Nanobody mutations against an archaeal UBC core domain-containing protein

Target, UBC core domain-containing protein from Archaea: MSEKEIKRWQRSVTDEIIQEFSEKWIQVHPKHYAWKDRVKLEIEKILKYVNYLKQIQTRPWFRLFPEKNSRYNYLVWSGNLIVPERPEIDFEIKVLLTSEYPKVCPRCFAEESIVDYCGKIFLKNIWKQDGKKYVMICHEHMSNTRAWNERLSIAHFFIRQVWVWWAAQQNIIIQEFDKKQ
Binder, the starting nanobody: QVQLVESGGGSVQAGGSLRLSCAASGSTSDDIFYGWFRQAPGKEREGVAALWRATGSTYYANSVKGRFTVSLDNAKNTVYLQMNSLKPEDTALYYCAAFDLNDSVTNIPDVFEYWGQGTQVTVSA

Predicted complex (target, then binder):
């Protein structure tokens, strides 16, 4: 994200959004701890990492926002994966938190069109929203059971697992994008 | 708490090499992020390179890509900045910095909570 995009993201994360998402969290996770504090922690960890990237003069490689009006019995975050060297190349993503989160790791899905650009990455499981298809990404990295524990956050998931997969795709994605221009 | 001590600075002719070291003590977290920063007189501090302990992922400023390499020796808990093909514009006070993603968030715009005192690098023409 550019500095302008980071400021927009920060302004869009209001107490109202935190409250609405936290109320959805309670509906999905009726047994668990302070919902408002957990949502705030998730947002703050993501912001901390995004500001880290800005401070080392690196372009952000993702955007994430909690969905206000999810129609699913899951908590959903929407966003994009972005090619830092070619920010016009991006793919829509969804991050799903099941009722067992944070005991189980998040699941990340990318818009189906990403399969036309990825080389050797195995894409599994299709999720559908509003007539669009999304394919699960990062599956190989998530199968390592020692990679996740319940003290980790969405930010940790992105940094530890999604980034590893995403970074491996950069050259292939750029090449395939340029072929299709 | 994390304490950082830089060493390895000095004077070198253009085209030369230097290796900076940053000895870290205190933290054992896998989610600690290290950064190298530099500040020339009269200029703002700028990021040079970064490394994430958990995966070894690295980042570099465009002005140093291909010339500088950041690395970590986990056994010594020491972060290195190998600087090759040095130019006069690389002259600056170099700082090691760190933050731990697991720590409580206290200042989001400036996330690096731990800083060394700096080590001077001077590159003569």
């Amino acid at each position: 994200m550019s500095e302008k995009e980071i400021k927009r993201w920060q302004r869009s994360v209001t107490d109202e959004i935190i409250q609405e998402f936290s109320e959805k969290w309670i509906q999905v996770h009726p047994k668990h701890y302070a919902w408002k504090d957990r949502v705030k922690l998730e947002i703050e960890k993501i912001l901390k990492y995004v500001n880290y990237l800005k401070q080392i003069q690196t372009r952000p490689w993702f955007r994430l926002f909690p969905e206000k009006n999810s129609r699913y019995n899951y908590l959903v975050w929407s966003g994009n994966l972005i090619v830092p060297e070619r920010p016009e190349i991006d793919f829509e993503i969804k991050v799903l938190l099941t009722s067992e989160y944070p005991k189980v790791c998040p699941r990340c899905f990318a818009e189906e069109s990403i399969v036309d650009y990825c080389g050797k990455i195995f894409l599994k499981n299709i999720w559908k929203q509003d007539g669009k298809k999304y394919v699960m990404i990062c599956h190989e990295h998530m199968s390592n059971t020692r990679a996740w524990n319940e003290r980790l956050s969405i930010a940790h998931f992105f940094i530890r697992q999604v980034w590893v997969w995403w970074a491996a795709q950069q050259n292939i994605i750029i090449q395939e994008f340029d072929k299709k221009q | 708490q994390v304490q950082l001590v830089e060493s390895g600075g000095g004077s070198v002719q253009a085209g030369g090499s230097l290796r900076l070291s940053c000895a870290a003590s205190g933290s054992t977290s896998d989610d600690i992020f290290y950064g190298w920063f530099r500040q020339a007189p009269g200029k703002e501090r700028e990021g040079v390179a970064a490394l994430w302990r958990a995966t070894g992922s690295t980042y570099y400023a465009n002005s140093v890509k291909g010339r500088f390499t950041v690395s970590l020796d986990n056994a010594k808990n020491t972060v290195y900045l190998q600087m090759n093909s040095l130019k006069p514009e690389d002259t600056a006070l170099y700082y090691c910095a760190a933050f731990d993603l697991n720590d409580s968030v206290t200042n989001i715009p400036d996330v690096f909570e731990y800083w060394g005192q700096g080590t001077q690098v001077t590159v003569s023409a």

Structures and outcomes alike are computed, not measured: each binding label below derives from how well the interface scored in a predicted structure.

1. The first mutant carried N107S in CDR3, with binder residues numbered sequentially along the chain. The starting design served as the reference, and its N107 had no steady contact with the target. If the binder undergoes N107S, its complex with the target is predicted to form about as readily, so the reference stayed as it was. S107 made no steady contact either. Exchanging one small polar side chain for another probably matters little where neither meets the target.

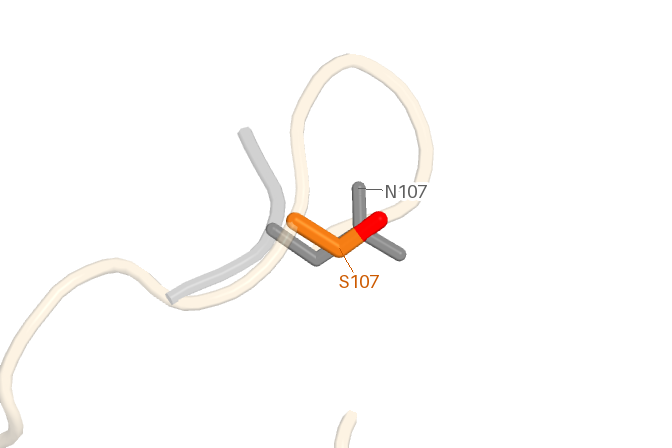
N107S, with the old side chain in gray and the new one in orange; no target residue, which would be blue, is close enough to be drawn. Here and below, any dashes link polar atoms that lie close in one sampled model; some don't hold up in repeat predictions, and the text doesn't count them.

2. The next mutation was E113D, near the end of CDR3. In the reference, E113 only grazed the target's K48. Owing to E113D, the complex is predicted to stay about as strong as before, and the mutation was not carried forward. D113 formed a salt bridge with K48, as its negative charge allows. Nearby, the backbone hydrogen bond of the binder's V111 moved from the target's Q55 to K48, and the binder's F112 no longer packed against Q55. The gain in charge pairing may simply have been offset by these losses.

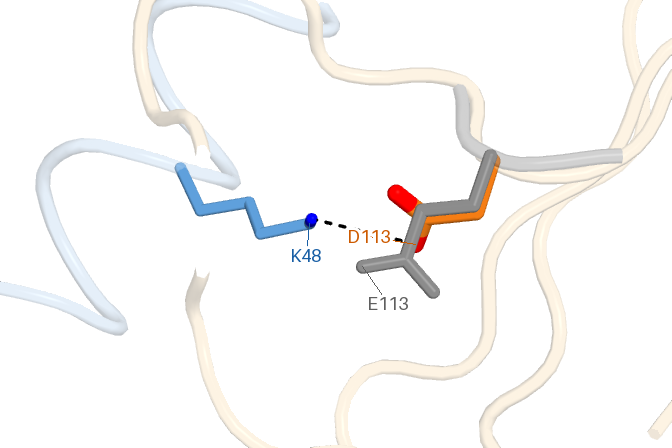
E113D beside the target's K48.

3. This mutant replaced a polar CDR3 residue with a large aromatic one, N102W. N102 made a backbone hydrogen bond to the target's K45 and another hydrogen bond to H156. Relative to the reference, N102W is likely to be strongly detrimental to binding, by prediction, and it was dropped. The model did not settle on a trustworthy placement for the mutant, so its new contacts cannot be read. Tryptophan is much bulkier than asparagine and lacks its amide group, which plausibly makes it a poor substitute in a spot that relied on hydrogen bonding.

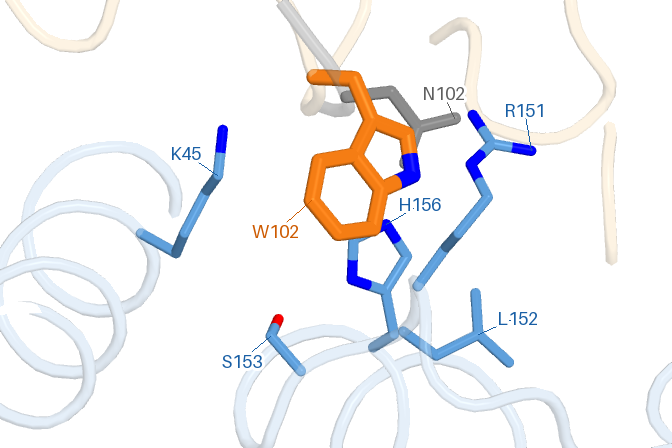
N102W near the target's K45, R151, L152, S153 and H156.

4. I108F changed a hydrophobic residue in CDR3. I108 lay against the target's E44 and L47 and made a backbone hydrogen bond to N51. Carrying I108F, the binder is predicted to form an interaction with the target that roughly matches that of the reference, which was retained. F108 rested on L47 and N51, without the contact to E44 or the backbone hydrogen bond. Since both side chains are hydrophobic, either can probably cover L47.

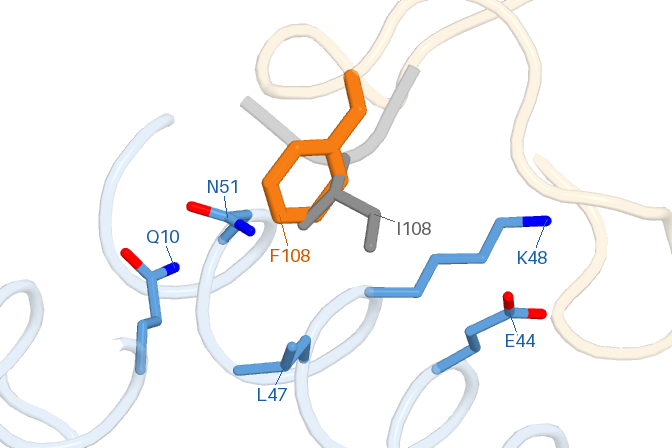
I108F among the target's Q10, E44, L47, K48 and N51.

5. In CDR1, F33M swapped an aromatic side chain for a flexible, still hydrophobic one. F33 packed against the target's Y49, Y52 and I159. If the binder undergoes F33M, its complex is expected to form about as readily, and F33 remained in the reference. M33 kept only the contact with Y52, while the binder's T55 gained one with the target's V164. Methionine's own greasy character may be enough to hold the central contact here.

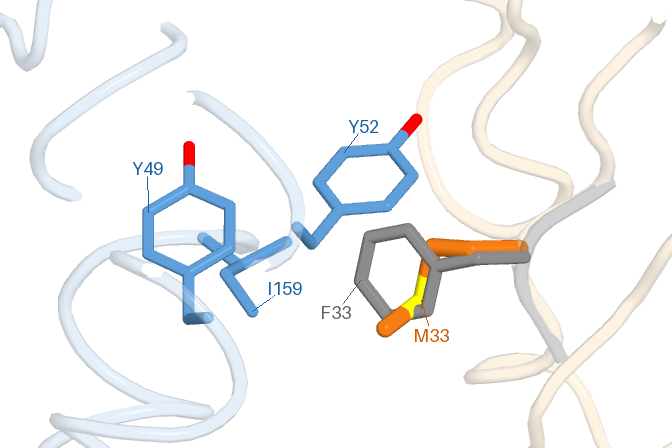
F33M beside the target's Y49, Y52 and I159.

6. L101K put a positive charge into CDR3. L101 made a backbone hydrogen bond to the target's K45 and packed its side chain against K45 and H156. Owing to L101K, the complex is predicted to weaken greatly, so the mutation was rejected. No reliable arrangement emerged for K101. A likely reason is that a charged side chain replaced a greasy one, and did so next to a target lysine of the same charge.

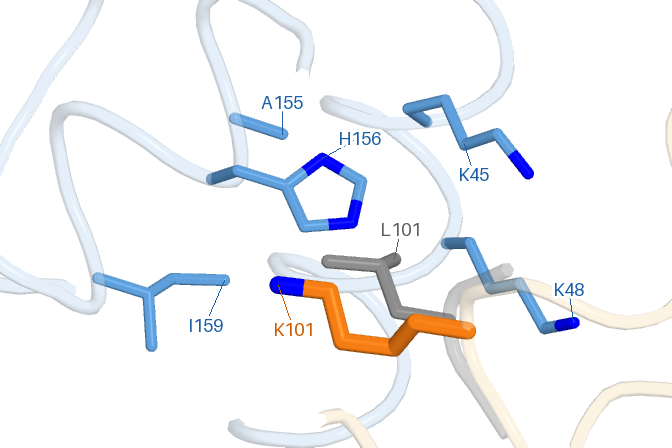
L101K laid onto the earlier design's pose, with the target's K45, K48, A155, H156 and I159.

7. D110N removed a negative charge from CDR3 while leaving the side chain almost the same size. D110 hydrogen-bonded to the target's Q55. Relative to the reference, D110N is likely to be neutral for binding, according to the prediction, and D110 was kept. N110 came only marginally near Q55, so the hydrogen bond was lost without a visible penalty. That bond probably contributed little on its own.

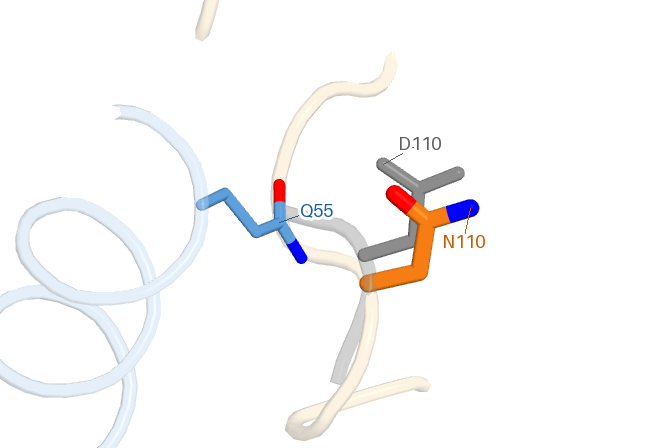
D110N beside the target's Q55.

8. Position 101 was changed again, this time to the opposite charge, L101E. The leucine it replaced still had its backbone hydrogen bond to the target's K45 and its packing on K45 and H156. Carrying L101E, the binder is predicted to form a far weaker interaction with the target than the reference does, and L101 stayed. The mutant's placement was again too uncertain to interpret. Glutamate could in principle pair with K45, so like-charge repulsion cannot be the whole explanation for this position; loss of a hydrophobic side chain fits both charged mutants.

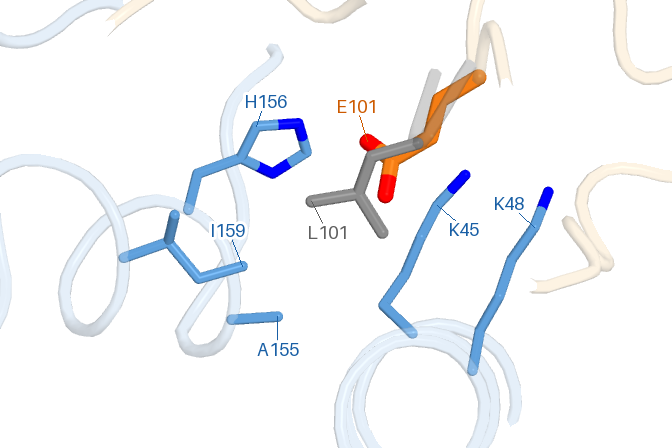
L101E laid onto the earlier design's pose, with the target's K45, K48, A155, H156 and I159.

9. F112Y added a hydroxyl group to an aromatic residue at the end of CDR3. F112 packed against the target's Y52, Q55 and I56. If the binder undergoes F112Y, its complex with the target is predicted to form less readily, and the reference kept its phenylalanine. The model gave no dependable position for Y112. The two side chains differ only by the hydroxyl, so its polarity in a largely hydrophobic contact is the likeliest cause.

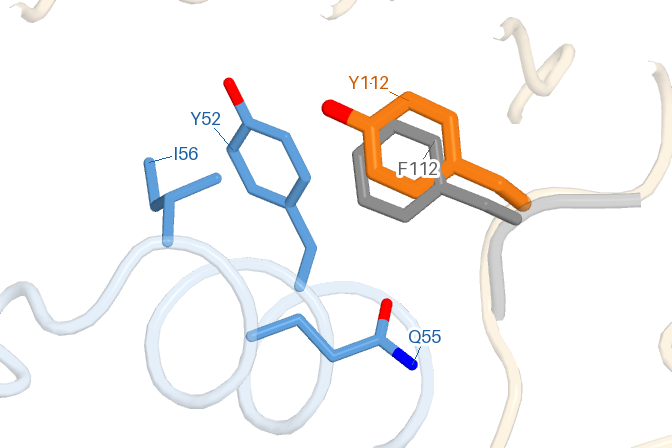
F112Y among the target's Y52, Q55 and I56.

10. W52V, in CDR2, exchanged a large aromatic side chain for a small aliphatic one. W52 packed against the target's I159 and R160. Owing to W52V, the complex is predicted to strengthen, and the mutant became the new reference. V52 packed against the target's Y52 instead. The binder's Y34 and G47 gained backbone hydrogen bonds to the target's Y52 and Q57, and its F37 reached I56; D31 lost its packing on H156, and Y59 its packing on I56. Removing tryptophan's bulk may have let neighboring parts of the binder settle against the target.

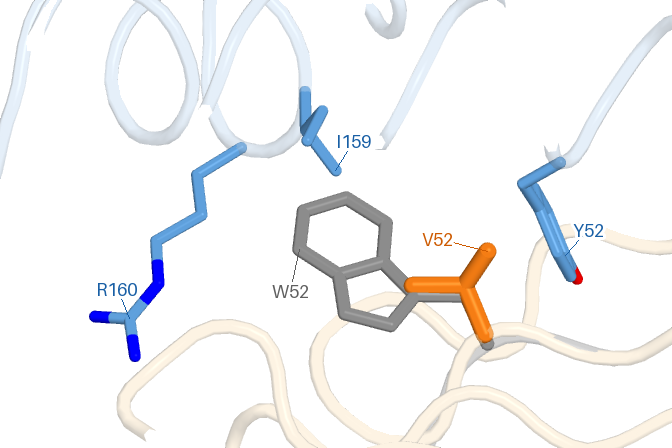
W52V near the target's Y52, I159 and R160.

11. With V52 in place, T55S trimmed a methyl group from CDR2. T55 lay at the fringe of the target's I159 and R160. Relative to the reference, T55S is likely to be neutral for binding, by prediction, and T55 was retained. S55 was equally peripheral, near I159 and W163. The binder's D31 regained packing on H156, while its S57 lost a hydrogen bond to W163. Such a small change at a loose contact would be expected to have little effect.

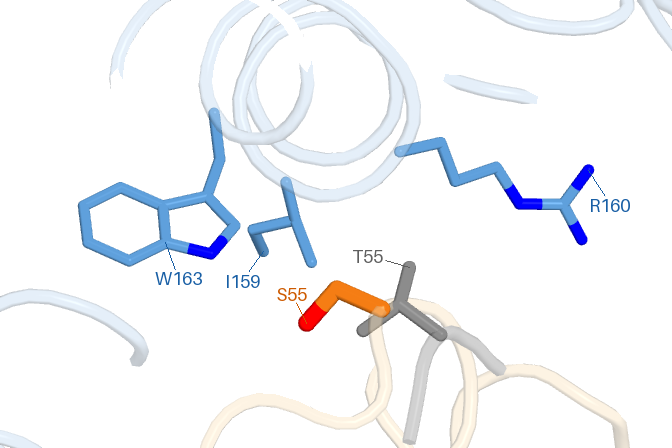
T55S near the target's I159, R160 and W163.

12. L101Q tested a polar but uncharged side chain. In the new reference, L101 packed against the target's K45, K48 and H156 and kept its backbone hydrogen bond to K45. Carrying L101Q, the binder is predicted to form a far weaker interaction with the target than the reference does, and the mutation was discarded. Q101 could not be placed with confidence. With no charge involved, the likely problem is polarity where a hydrophobic side chain had been.

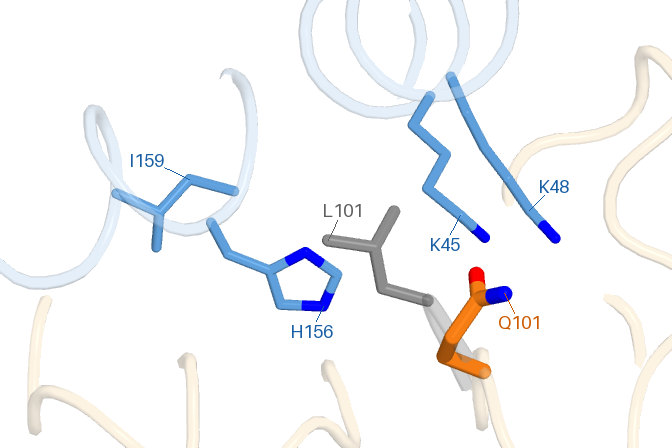
L101Q laid onto the earlier design's pose, with the target's K45, K48, H156 and I159.

13. I108Y returned to the CDR3 position tried earlier with phenylalanine. I108 now packed against the target's L47. If the binder undergoes I108Y, its complex is predicted to form about as readily, leaving the reference unchanged. Y108 packed against N51 instead. The binder's Y59 regained I56, but the contacts made by Y34, F37 and G47 that had appeared with W52V were gone. Position 108 seems to tolerate large aromatic side chains, polar hydroxyl included, perhaps because it has room for them.

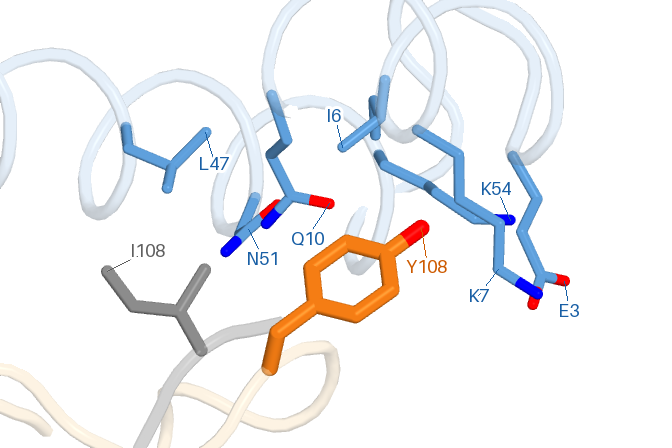
I108Y among the target's E3, I6, K7, Q10, L47, N51 and K54.

14. V111Y placed a large aromatic residue in CDR3. V111 packed against the target's K48 and Y52 and made a backbone hydrogen bond to Q55. Owing to V111Y, the complex is predicted to weaken, so V111 was kept. Y111 packed against K48 and N51, losing Y52 and the backbone bond. Elsewhere the binder lost D110's hydrogen bond to Q55, A61's packing on Q57 and K65's salt bridge with E85, though D31 regained H156. Tyrosine is probably too large for this site.

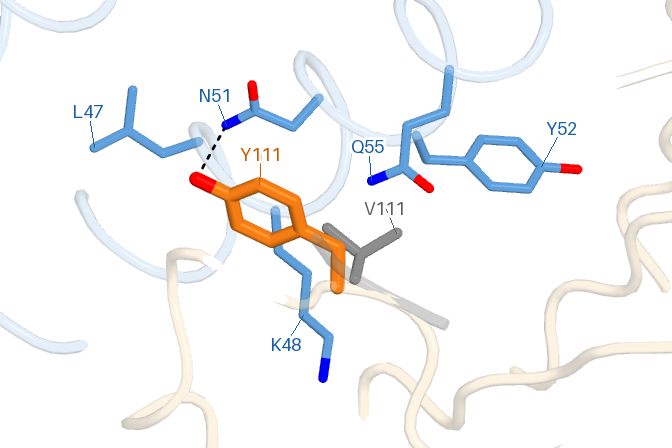
V111Y among the target's L47, K48, N51, Y52 and Q55.

15. L101V kept position 101 hydrophobic but made it smaller. L101 still packed against the target's K45, K48 and H156, with its backbone bonded to K45. Relative to the reference, L101V is likely to be strongly detrimental to binding, by prediction, and leucine stayed. V101 preserved the backbone hydrogen bond and the packing on H156, but not the packing on either lysine. Contacts by D31, Y59 and I108 appeared, while some by Y34 and F37 disappeared. Valine's shorter side chain probably fills the site less well, though the size of the drop exceeds what these contacts explain.

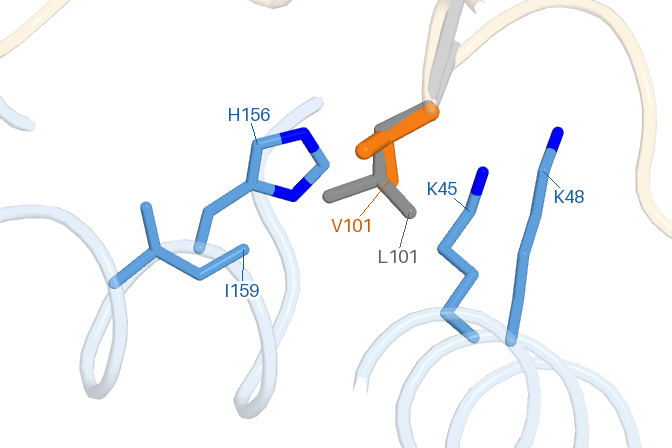
L101V beside the target's K45, K48, H156 and I159.

16. P109V replaced a proline in CDR3. P109 packed against the target's N51. Carrying P109V, the binder is predicted to form a stronger interaction with the target than the reference does, and this mutant became the reference. V109 made a backbone hydrogen bond to Q55, replacing those from D110 and the backbone of V111. I108 regained its backbone bond to N51, and D31 its packing on H156. Valine lacks proline's rigid ring, so the loop may have adjusted more easily.

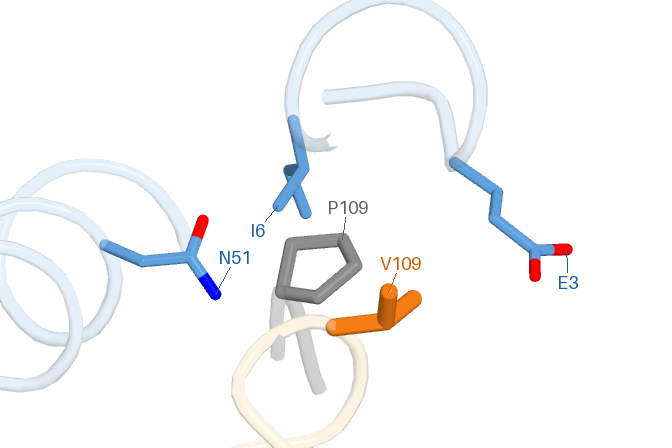
P109V near the target's E3, I6 and N51.

17. S57A removed a hydroxyl group from CDR2. S57 both hydrogen-bonded to and packed against the target's W163. If the binder undergoes S57A, its complex with the target is predicted to form more readily, and the mutation was carried forward. A57 still packed against W163. The binder's T55 joined it there, and Y59 supplied a hydrogen bond to W163 while giving up its packing on Y52. A less polar residue probably suits the aromatic surface, with Y59 making up for the lost hydrogen bond.

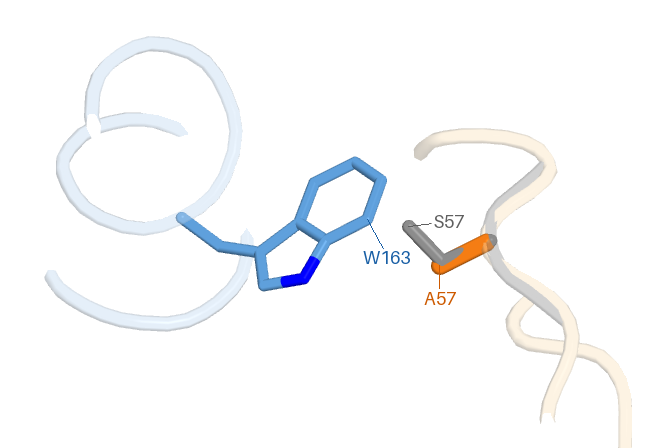
S57A beside the target's W163.

The overall best is this last mutant, which combines W52V, P109V and S57A and is predicted to bind far more strongly than the starting design.

Final binder: QVQLVESGGGSVQAGGSLRLSCAASGSTSDDIFYGWFRQAPGKEREGVAALVRATGATYYANSVKGRFTVSLDNAKNTVYLQMNSLKPEDTALYYCAAFDLNDSVTNIVDVFEYWGQGTQVTVSA

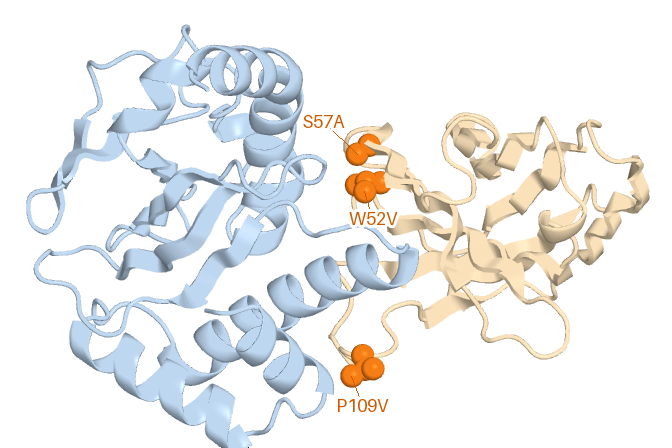
The whole final complex, with the target in pale blue, the binder in pale orange and the side chains that differ from the start as orange spheres.

For this target, the predictions favor a CDR3 that lies along the helix running from E44 to I56. Position 101 is the most demanding: leucine beside K45 and H156 was far better than lysine, glutamate, glutamine or valine, so the site appears to need a hydrophobic side chain of leucine's size. Position 102 favors asparagine, which can hydrogen-bond to H156, over tryptophan. Position 112 favors phenylalanine without a hydroxyl against Y52 and Q55, and position 111 a compact valine rather than tyrosine. Position 108 is more forgiving, accepting isoleucine, phenylalanine or tyrosine, and position 109 does better with valine than proline.

In CDR2, the predictions favor small, nonpolar side chains: valine over tryptophan at 52, near Y52, and alanine over serine at 57, against W163. In CDR1, position 33 needs a hydrophobic side chain at most, since phenylalanine and methionine ranked alike. The things to avoid are polar or shortened replacements at 101 and added bulk at 102 or 111. A single extra contact is a weak guide: the salt bridge gained by E113D brought no predicted benefit, and the hydrogen bond lost with D110N carried no clear cost.